# Designing an antibody against the FtsQ POTRA domain

An exposed β-strand poses a particular chemical problem. Its backbone offers the same hydrogen bonds as any other strand, so a binder must recognize it through the surrounding side chains, which here were a mixture of nonpolar, polar and charged. The target was the POTRA domain of the cell division protein FtsQ from Thioalkalivibrio sp.

Target sequence: LPIGSIQITGEPRHADTDAILERVRAHAPGFVGTDLEVLREELQAMPWVDAVQLRRRWPDTLEVHVTEP

Starting antibody Fv: VH: QVQLVQSGPEVKKPGASVKVSCKASGYTSNDRYFSWVRQAPGQGLEWLGWIFLSNGNTNYAQKFQGRVTMTTDTSTSTASMELRSLRSDDTAVYYCARENDIVIDIFTGKLTLIYAPWGQGTLVTVSS VL: DIQMTQSPVSLSASVGDRVTITCRASQSIGRALNWYQQKPGRAPKLLIYYASLLQTGGPSRFSGRGSETEFSLTISSLQPEDFATYYCQQAYSDRYTFGQGTKLEIK

This is the structural model for those sequences.
Amino acid sequence: LPIGSIQITGEPRHADTDAILERVRAHAPGFVGTDLEVLREELQAMPWVDAVQLRRRWPDTLEVHVTEP
Amino acid sequence: QVQLVQSGPEVKKPGASVKVSCKASGYTSNDRYFSWVRQAPGQGLEWLGWIFLSNGNTNYAQKFQGRVTMTTDTSTSTASMELRSLRSDDTAVYYCARENDIVIDIFTGKLTLIYAPWGQGTLVTVSS
Amino acid sequence: DIQMTQSPVSLSASVGDRVTITCRASQSIGRALNWYQQKPGRAPKLLIYYASLLQTGGPSRFSGRGSETEFSLTISSLQPEDFATYYCQQAYSDRYTFGQGTKLEIK
Repeated sequence: LPIGSIQITGEPRHADTDAILERVRAHAPGFVGTDLEVLREELQAMPWVDAVQLRRRWPDTLEVHVTEP
Repeated sequence: QVQLVQSGPEVKKPGASVKVSCKASGYTSNDRYFSWVRQAPGQGLEWLGWIFLSNGNTNYAQKFQGRVTMTTDTSTSTASMELRSLRSDDTAVYYCARENDIVIDIFTGKLTLIYAPWGQGTLVTVSS
Repeated sequence: DIQMTQSPVSLSASVGDRVTITCRASQSIGRALNWYQQKPGRAPKLLIYYASLLQTGGPSRFSGRGSETEFSLTISSLQPEDFATYYCQQAYSDRYTFGQGTKLEIK
């Protein structure tokens, strides 16, 4: 149930993937299922990020799809 | 999406060298790994090594250390591998594959590279 | 190097059968395990990555399970196009290795 891995998709050219990883880490030790909208909003506020879609992939991978402007 | 096109088949004598190229077309980034894998007739898959396109960093399988050299040309999005001192048991189809994506373990940061597009293969025949 | 051992080496099955192929790693590799399908004369095709994630466009009858040292690929209802050789491959270390392959044949 807790997230253990991420897959970043959308082929971002400029968005800071290390920063995305760190923000996911900040939510992961606790309870990511109830915090996904908060995480999505945090990621969407980052530089070079127009939209973010989050999806769980069984059993514990979070897909982070990034759309850049 | 990305397609990989490899150079044509080669026939070589023992002791010679062969160079196989792999060109990526479509959208591609220089921040990608390429792996080379071979398959002898009727046999399984054998990894030879990888190269990171943008900086040319390599990692070779122990069996091929000293006999293989991998290179890149970022202006043409091309990876090449050269296998030297050929023997008859080097007869195989040689494939390139490009990293398409990664999965990151969030606790360790460890990357798992995902090789989705593969080239069509290049038959190298080594016979006396 | 991390050794990957597949079983069985070959398998005969009928259309509609449920088939399971296994792969064992000589050391823990977490979930860094990929499955490829290869038909004669064709390049290998990525089917499952990271132990359980189905590659985009792959048929849902394929599923992967496992972690650490023991992994399996299951086909829930075998179709004629599934007769092929299947390879597991560890992507944990910097030096990838493949299992020896499992040839799936029509009975």

All structures and binding outcomes described here came from computation rather than measurement. Numbering is sequential along each chain and follows no antibody scheme. Binder residues carry the prefix VH or VL, and unprefixed residues belong to the target. Each variant was made from the baseline, the best design up to that point.

## The strand and its flanking loops

At the start, CDR-H3 ran alongside the target strand containing Ser5 to Gln7, while VL reached from that strand to the region of Arg57 to Thr61.

The model suggested that VH Asp101Trp with VH Ile106Leu, both in CDR-H3, left affinity far lower than before. VH Asp101 had hydrogen-bonded to Gln7, and VH Ile106 had nestled between Leu21 and the stretch from Ile3 to Ile6. The variant could not be placed reliably on the target, so the contacts did not reveal which mutation was responsible.

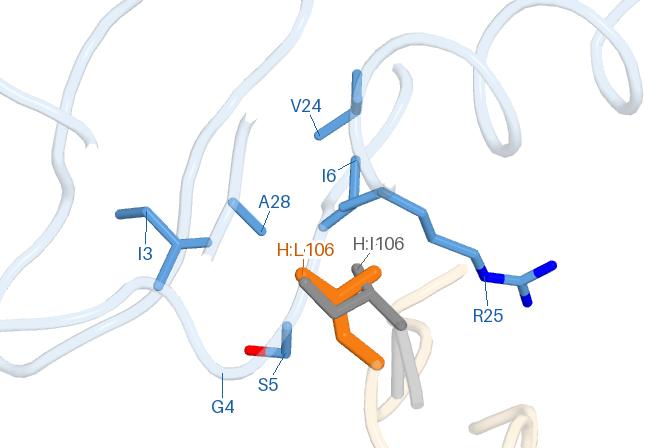
VH Ile106Leu near Ile3 to Ile6 and Arg25, with the old side chain gray, the new one orange and target residues blue. These views use one predicted model apiece and draw its polar contacts as dashes; the text counts only contacts that most of the models share.

Our model suggested that VL Arg31Ser, in CDR-L1, hindered recognition of the target. The arginine had rested against Pro59 and formed a salt bridge with Asp60. A short, neutral serine could probably replace neither interaction, although its position remained uncertain.

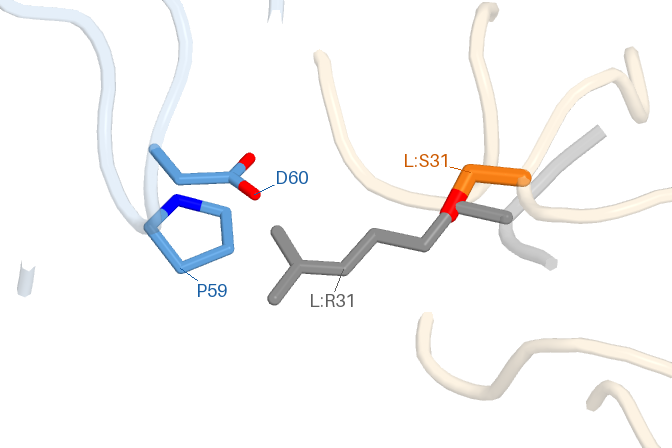
VL Arg31Ser beside Pro59 and Asp60.

For VH Ser29Asn with VH Leu111Lys, predicted affinity improved over the baseline. Neither original residue had held a consistent contact. In CDR-H1, VH Asn29 now hydrogen-bonded to the Pro12 backbone and lay against Arg13, suggesting that the amide reached a loop that serine could not. In CDR-H3, VH Lys111 only grazed Asp18. Both mutations were carried forward.

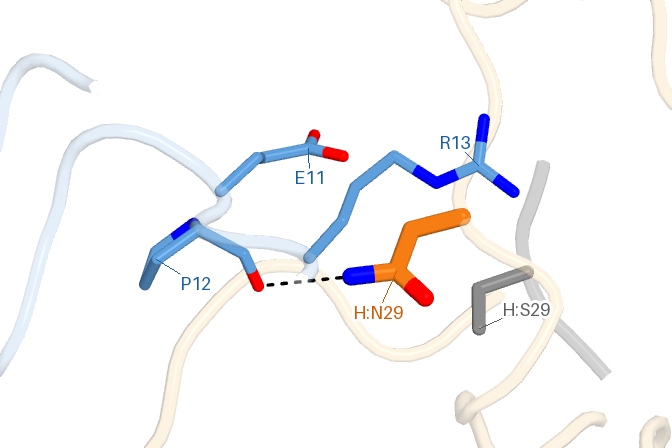
VH Ser29Asn beside Glu11, Pro12 and Arg13.

## CDR-H3 between strand and helix

What VH Ile102Leu with VH Lys111Tyr did to modelled binding was reduce it. Before and after, VH residue 102 skimmed Ile6 to Ile8 and VH residue 111 skimmed Asp18. Removing a positive charge near that carboxylate may have mattered, but the contacts offered no clear explanation.

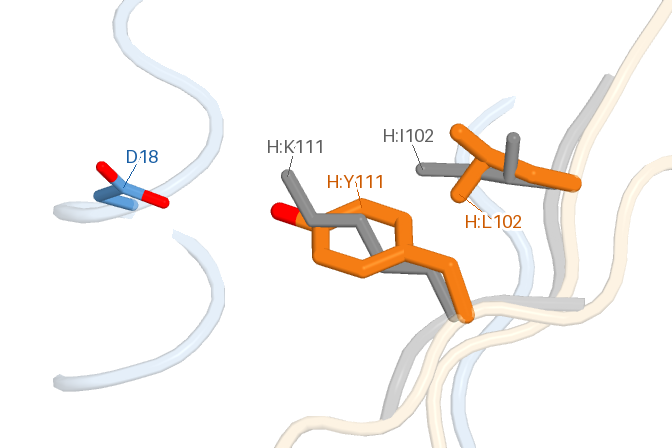
VH Ile102Leu and VH Lys111Tyr, shown with Asp18.

On this prediction, VH Val103Thr made binding much weaker. Valine had pressed against Gln7, whereas threonine only brushed the strand, and VH Ile106 lost its contact with Ile6. Threonine has nearly the shape of valine but trades a methyl for a hydroxyl, so lost nonpolar contact was the likely cause. New bonds to Glu11 and Ile8 elsewhere did not compensate.

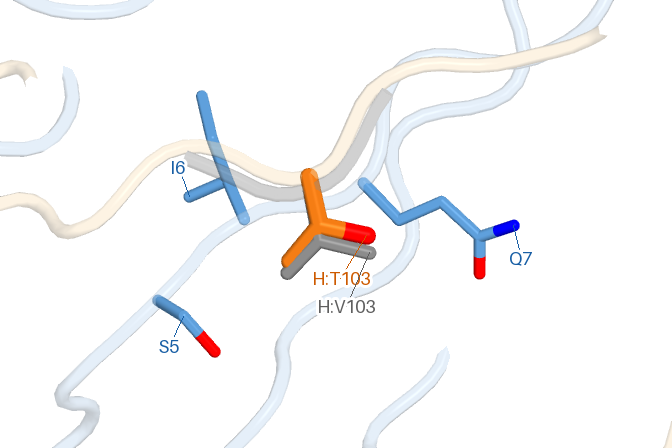
VH Val103Thr beside Ser5, Ile6 and Gln7.

The computed consequence of combining VH Arg98Gly, VH Ile106Leu and VL Ser52Asn was weakened binding. Glycine removed a salt bridge to Glu11. Leucine kept the backbone bonds to Gly4 and Arg25, but shifted from Ser5, Ile6 and Leu21 toward Val24, Arg25 and Ala28. In CDR-L2, VL Asn52 gained a hydrogen bond to the Trp58 backbone, while VH Asn29 lost its hold on Pro12 and Arg13. No single mutation could be blamed.

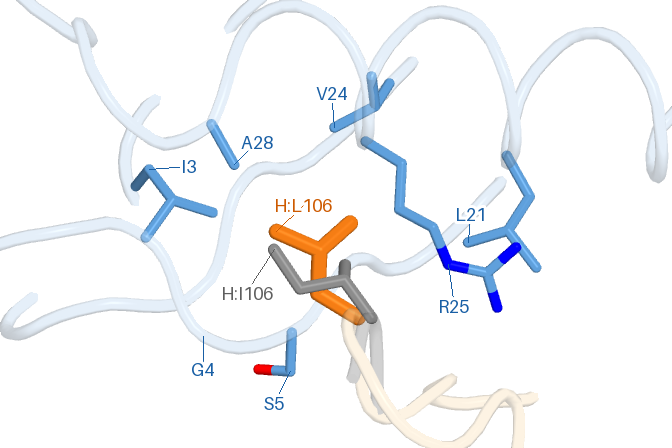
VH Ile106Leu among Ile3, Gly4, Ser5, Leu21, Val24, Arg25 and Ala28.

The model suggested that VH Ile104Leu left affinity about where it was. Both isomers paired with the Ile6 backbone and made nonpolar contact with Ile6 and Leu21, so the position of the branch seemed unimportant here. The baseline kept isoleucine.

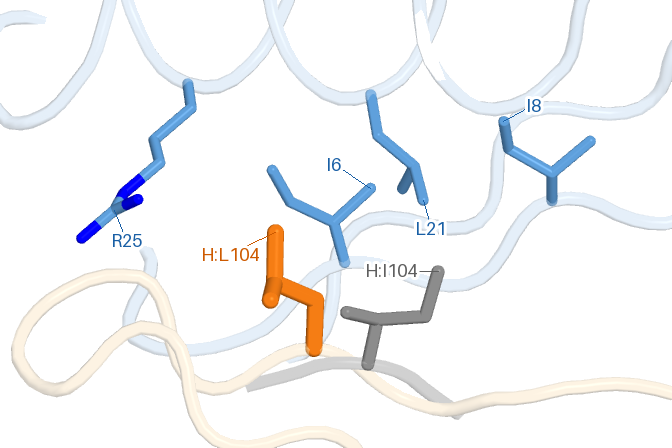
VH Ile104Leu near Ile6, Ile8, Leu21 and Arg25.

Our model suggested that VH Phe107Ile had little effect on recognition. The ring had made only glancing contact with Ile3, Gly4 and Arg25, and isoleucine just reached Arg25. The ring apparently contributed little, and the mutation was not adopted.

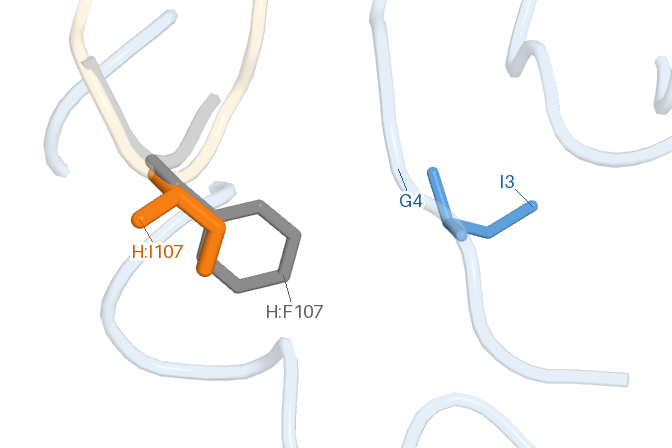
VH Phe107Ile near Ile3 and Gly4.

## The strand between VH and VL

With VH Asn100Arg, VH Val103Ile and VL Leu53Met together, predicted affinity rose above the baseline. VH Arg100 lightly approached Gln7 as well as Glu11, VH Ile103 kept the contact with Gln7, and VL Met53 lay against Arg57 and Thr61 as leucine had. A larger nonpolar group at Gln7 or a positive charge near Glu11 might have helped, but the similar contacts left the cause open. All three entered the baseline.

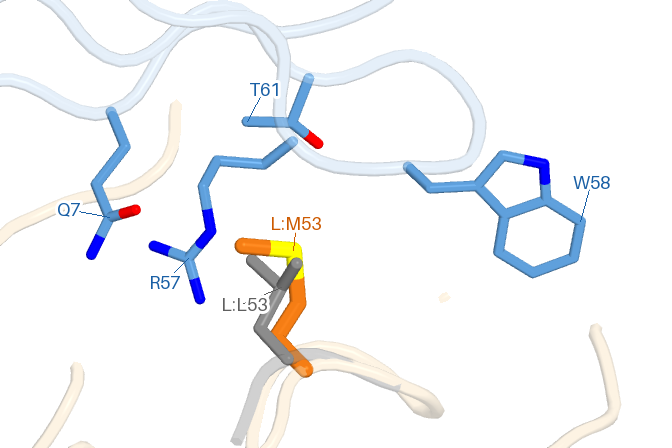
VL Leu53Met near Gln7, Arg57, Trp58 and Thr61.

The effect of VH Arg32Ser with VH Asp105Tyr was to reduce modelled binding sharply. In CDR-H1, serine gave up the arginine's faint contact with Glu11 and Pro12. Tyrosine, like aspartate, stayed at the fringe of Gly4 and Ser5. These small changes did not explain so large a loss, though weaker attraction to Glu11 was one possibility.

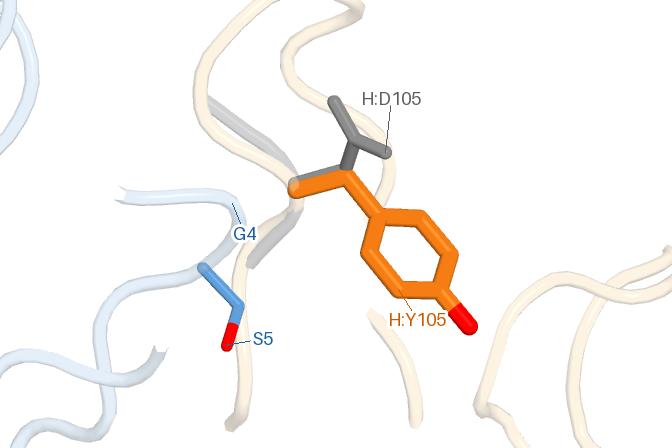
VH Asp105Tyr beside Gly4 and Ser5.

By prediction, VH Gly109Leu with VL Tyr50Gln made binding far weaker. Leucine made fuller contact than glycine with Leu21 and Arg25 on the helix, but VH Ile104 lost its packing against Ile6, and VH Ile106 against Leu21. In CDR-L2, glutamine lost the tyrosine's contact with Ser5. The added bulk may have displaced CDR-H3, although the missing ring could also have been responsible.

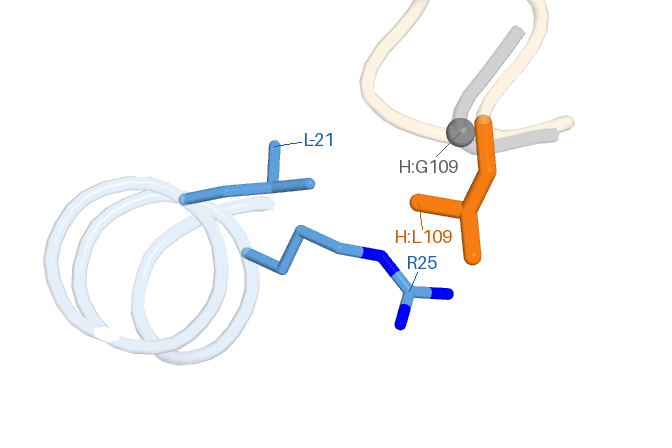
VH Gly109Leu beside Leu21 and Arg25.

The expected consequence of VH Asp101Leu with VH Ile103Leu was greatly weakened binding. VH Leu101 could not form the aspartate's hydrogen bond to Gln7 and lay instead against Asp18 and Leu21. VH Leu103 touched Ser5 and Gln7, while the salt bridge from VH Arg98 to Glu11 disappeared. The new nonpolar contacts apparently did not repay these losses.

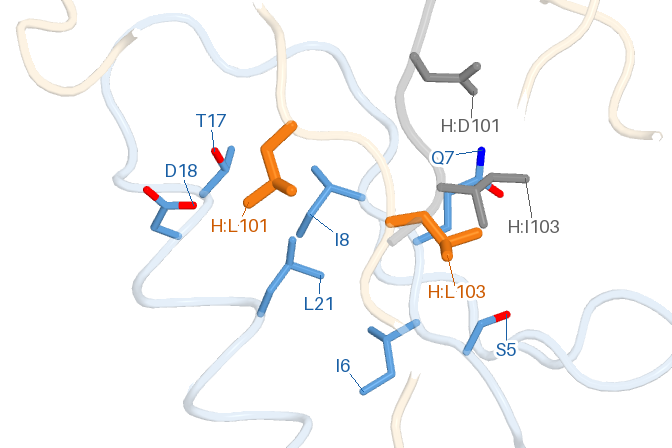
VH Asp101Leu and VH Ile103Leu with Ser5 to Ile8, Thr17, Asp18 and Leu21.

## CDR-H1 and the polar rim

The model suggested that VH Asn29Ser, a return to the starting residue, left affinity lower than before. Asparagine had by now been hydrogen-bonding to the backbones of Glu11 and Pro12 and leaning on Arg13, whereas serine scarcely reached the loop. This single mutation supported a contribution from VH Asn29 itself.

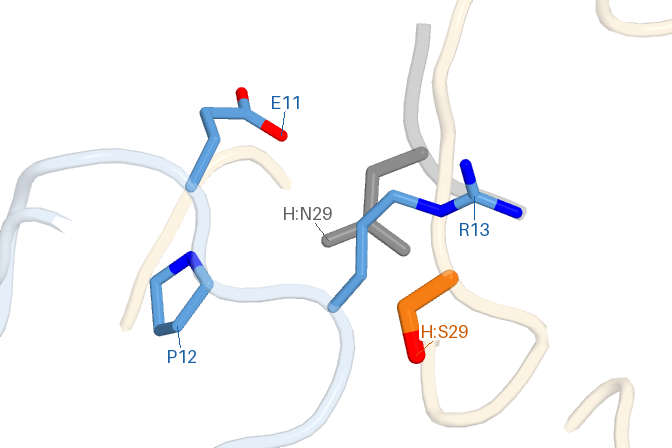
VH Asn29Ser beside Glu11, Pro12 and Arg13.

Our model suggested that VH Asp101His with VL Met53Asp hindered recognition. Histidine kept a hydrogen bond to Gln7 and also lay against it. VL Asp53 formed a salt bridge with Arg57 but surrendered methionine's packing against Arg57 and Thr61. Stripping water from a carboxylate can cost more than its salt bridge returns, though either mutation could have caused the decline.

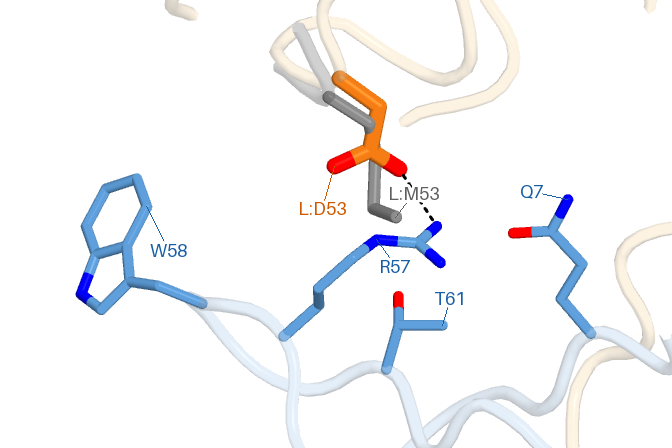
VL Met53Asp near Gln7, Arg57, Trp58 and Thr61.

For VH Asp31Asn, computed affinity improved over the baseline. Aspartate had only grazed Arg13, whereas asparagine hydrogen-bonded to its backbone, and the neighboring VH Arg32 settled against Glu11. Unlike a carboxylate, an amide can donate a hydrogen bond, which plausibly explained the gain. The mutation was retained.

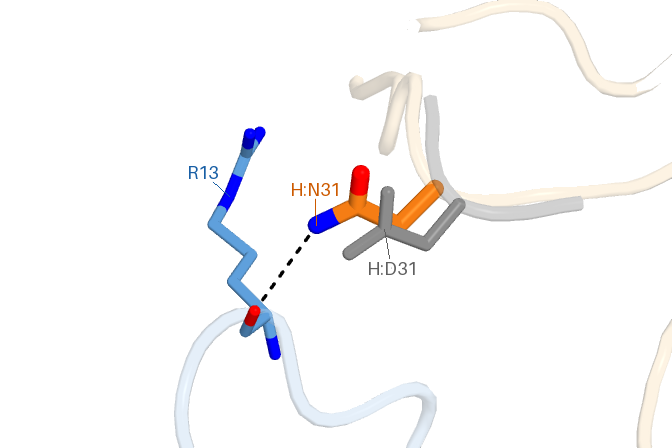
VH Asp31Asn beside Arg13.

What VH Asp105Pro with VH Phe107Glu did to predicted binding was reduce it. Proline remained marginal to Gly4 and Ser5, and VH Glu107 gained a backbone hydrogen bond to Arg25. Between them, VH Ile106 lost contact with Leu21, perhaps because proline constrained the loop.

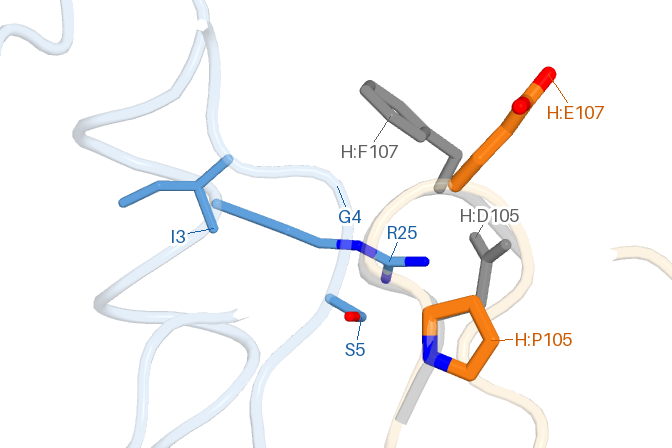
VH Asp105Pro and VH Phe107Glu near Ile3, Gly4, Ser5 and Arg25.

On this prediction, VH Asn31Leu, VH Asp101Glu and VH Lys111Arg together made binding weaker. Leucine touched Arg13 but lost the bond to its backbone. Glutamate kept a hydrogen bond to Gln7 and pressed against it, while VL Tyr49 lost its packing there. Arginine preserved the Asp18 salt bridge that lysine had by then formed and added a hydrogen bond to Thr17. The missing amide was a plausible cause, but was not isolated.

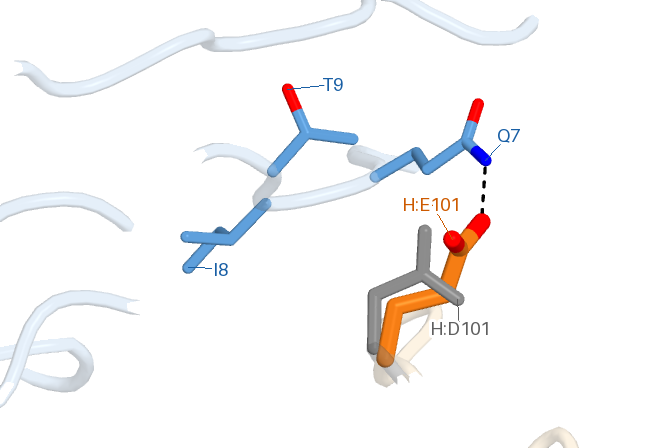
VH Asp101Glu beside Gln7, Ile8 and Thr9.

## The whole interface

The best design carried VH Ser29Asn, VH Asp31Asn, VH Asn100Arg, VH Val103Ile, VH Leu111Lys and VL Leu53Met. It was predicted to bind far better than the start, and its interface was modelled with confidence.

Final sequence: VH: QVQLVQSGPEVKKPGASVKVSCKASGYTNNNRYFSWVRQAPGQGLEWLGWIFLSNGNTNYAQKFQGRVTMTTDTSTSTASMELRSLRSDDTAVYYCARERDIIIDIFTGKKTLIYAPWGQGTLVTVSS VL: DIQMTQSPVSLSASVGDRVTITCRASQSIGRALNWYQQKPGRAPKLLIYYASMLQTGGPSRFSGRGSETEFSLTISSLQPEDFATYYCQQAYSDRYTFGQGTKLEIK

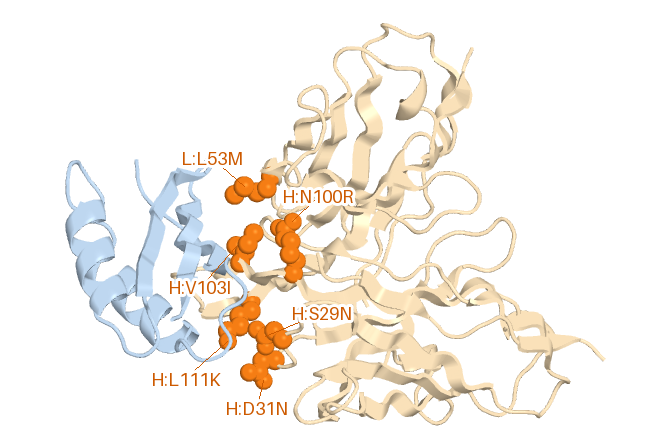
The final complex, with the target pale blue, the binder pale orange and side chains that differ from the start as orange spheres.

The predictions favored a CDR-H3 whose backbone, at VH positions 102, 104 and 106, paired with Ile8, Ile6 and Gly4. Nonpolar side chains accompanied this pairing: valine or isoleucine at VH 103, isoleucine or leucine at VH 104, and isoleucine at VH 106. VH Asp101 and VL Tyr49 hydrogen-bonded to Gln7, VL Tyr50 covered Ser5, and VL Met53 lay across Arg57 and Thr61.

Around this core, the predictions favored amides at VH 29 and VH 31 facing the backbone of Glu11 to Arg13. Positive charges met the target's acids, with VH Arg32 and VH Arg98 at Glu11, VH Lys111 at Asp18, and VL Arg31 at Asp60.

The clearest things to avoid were threonine at VH 103 and serine at VH 29 or VL 31. Replacing VH Asp101 or VH Ile106, adding bulk at VH 109 and placing an acid at VL 53 were also disfavored, though each was seen only alongside other mutations.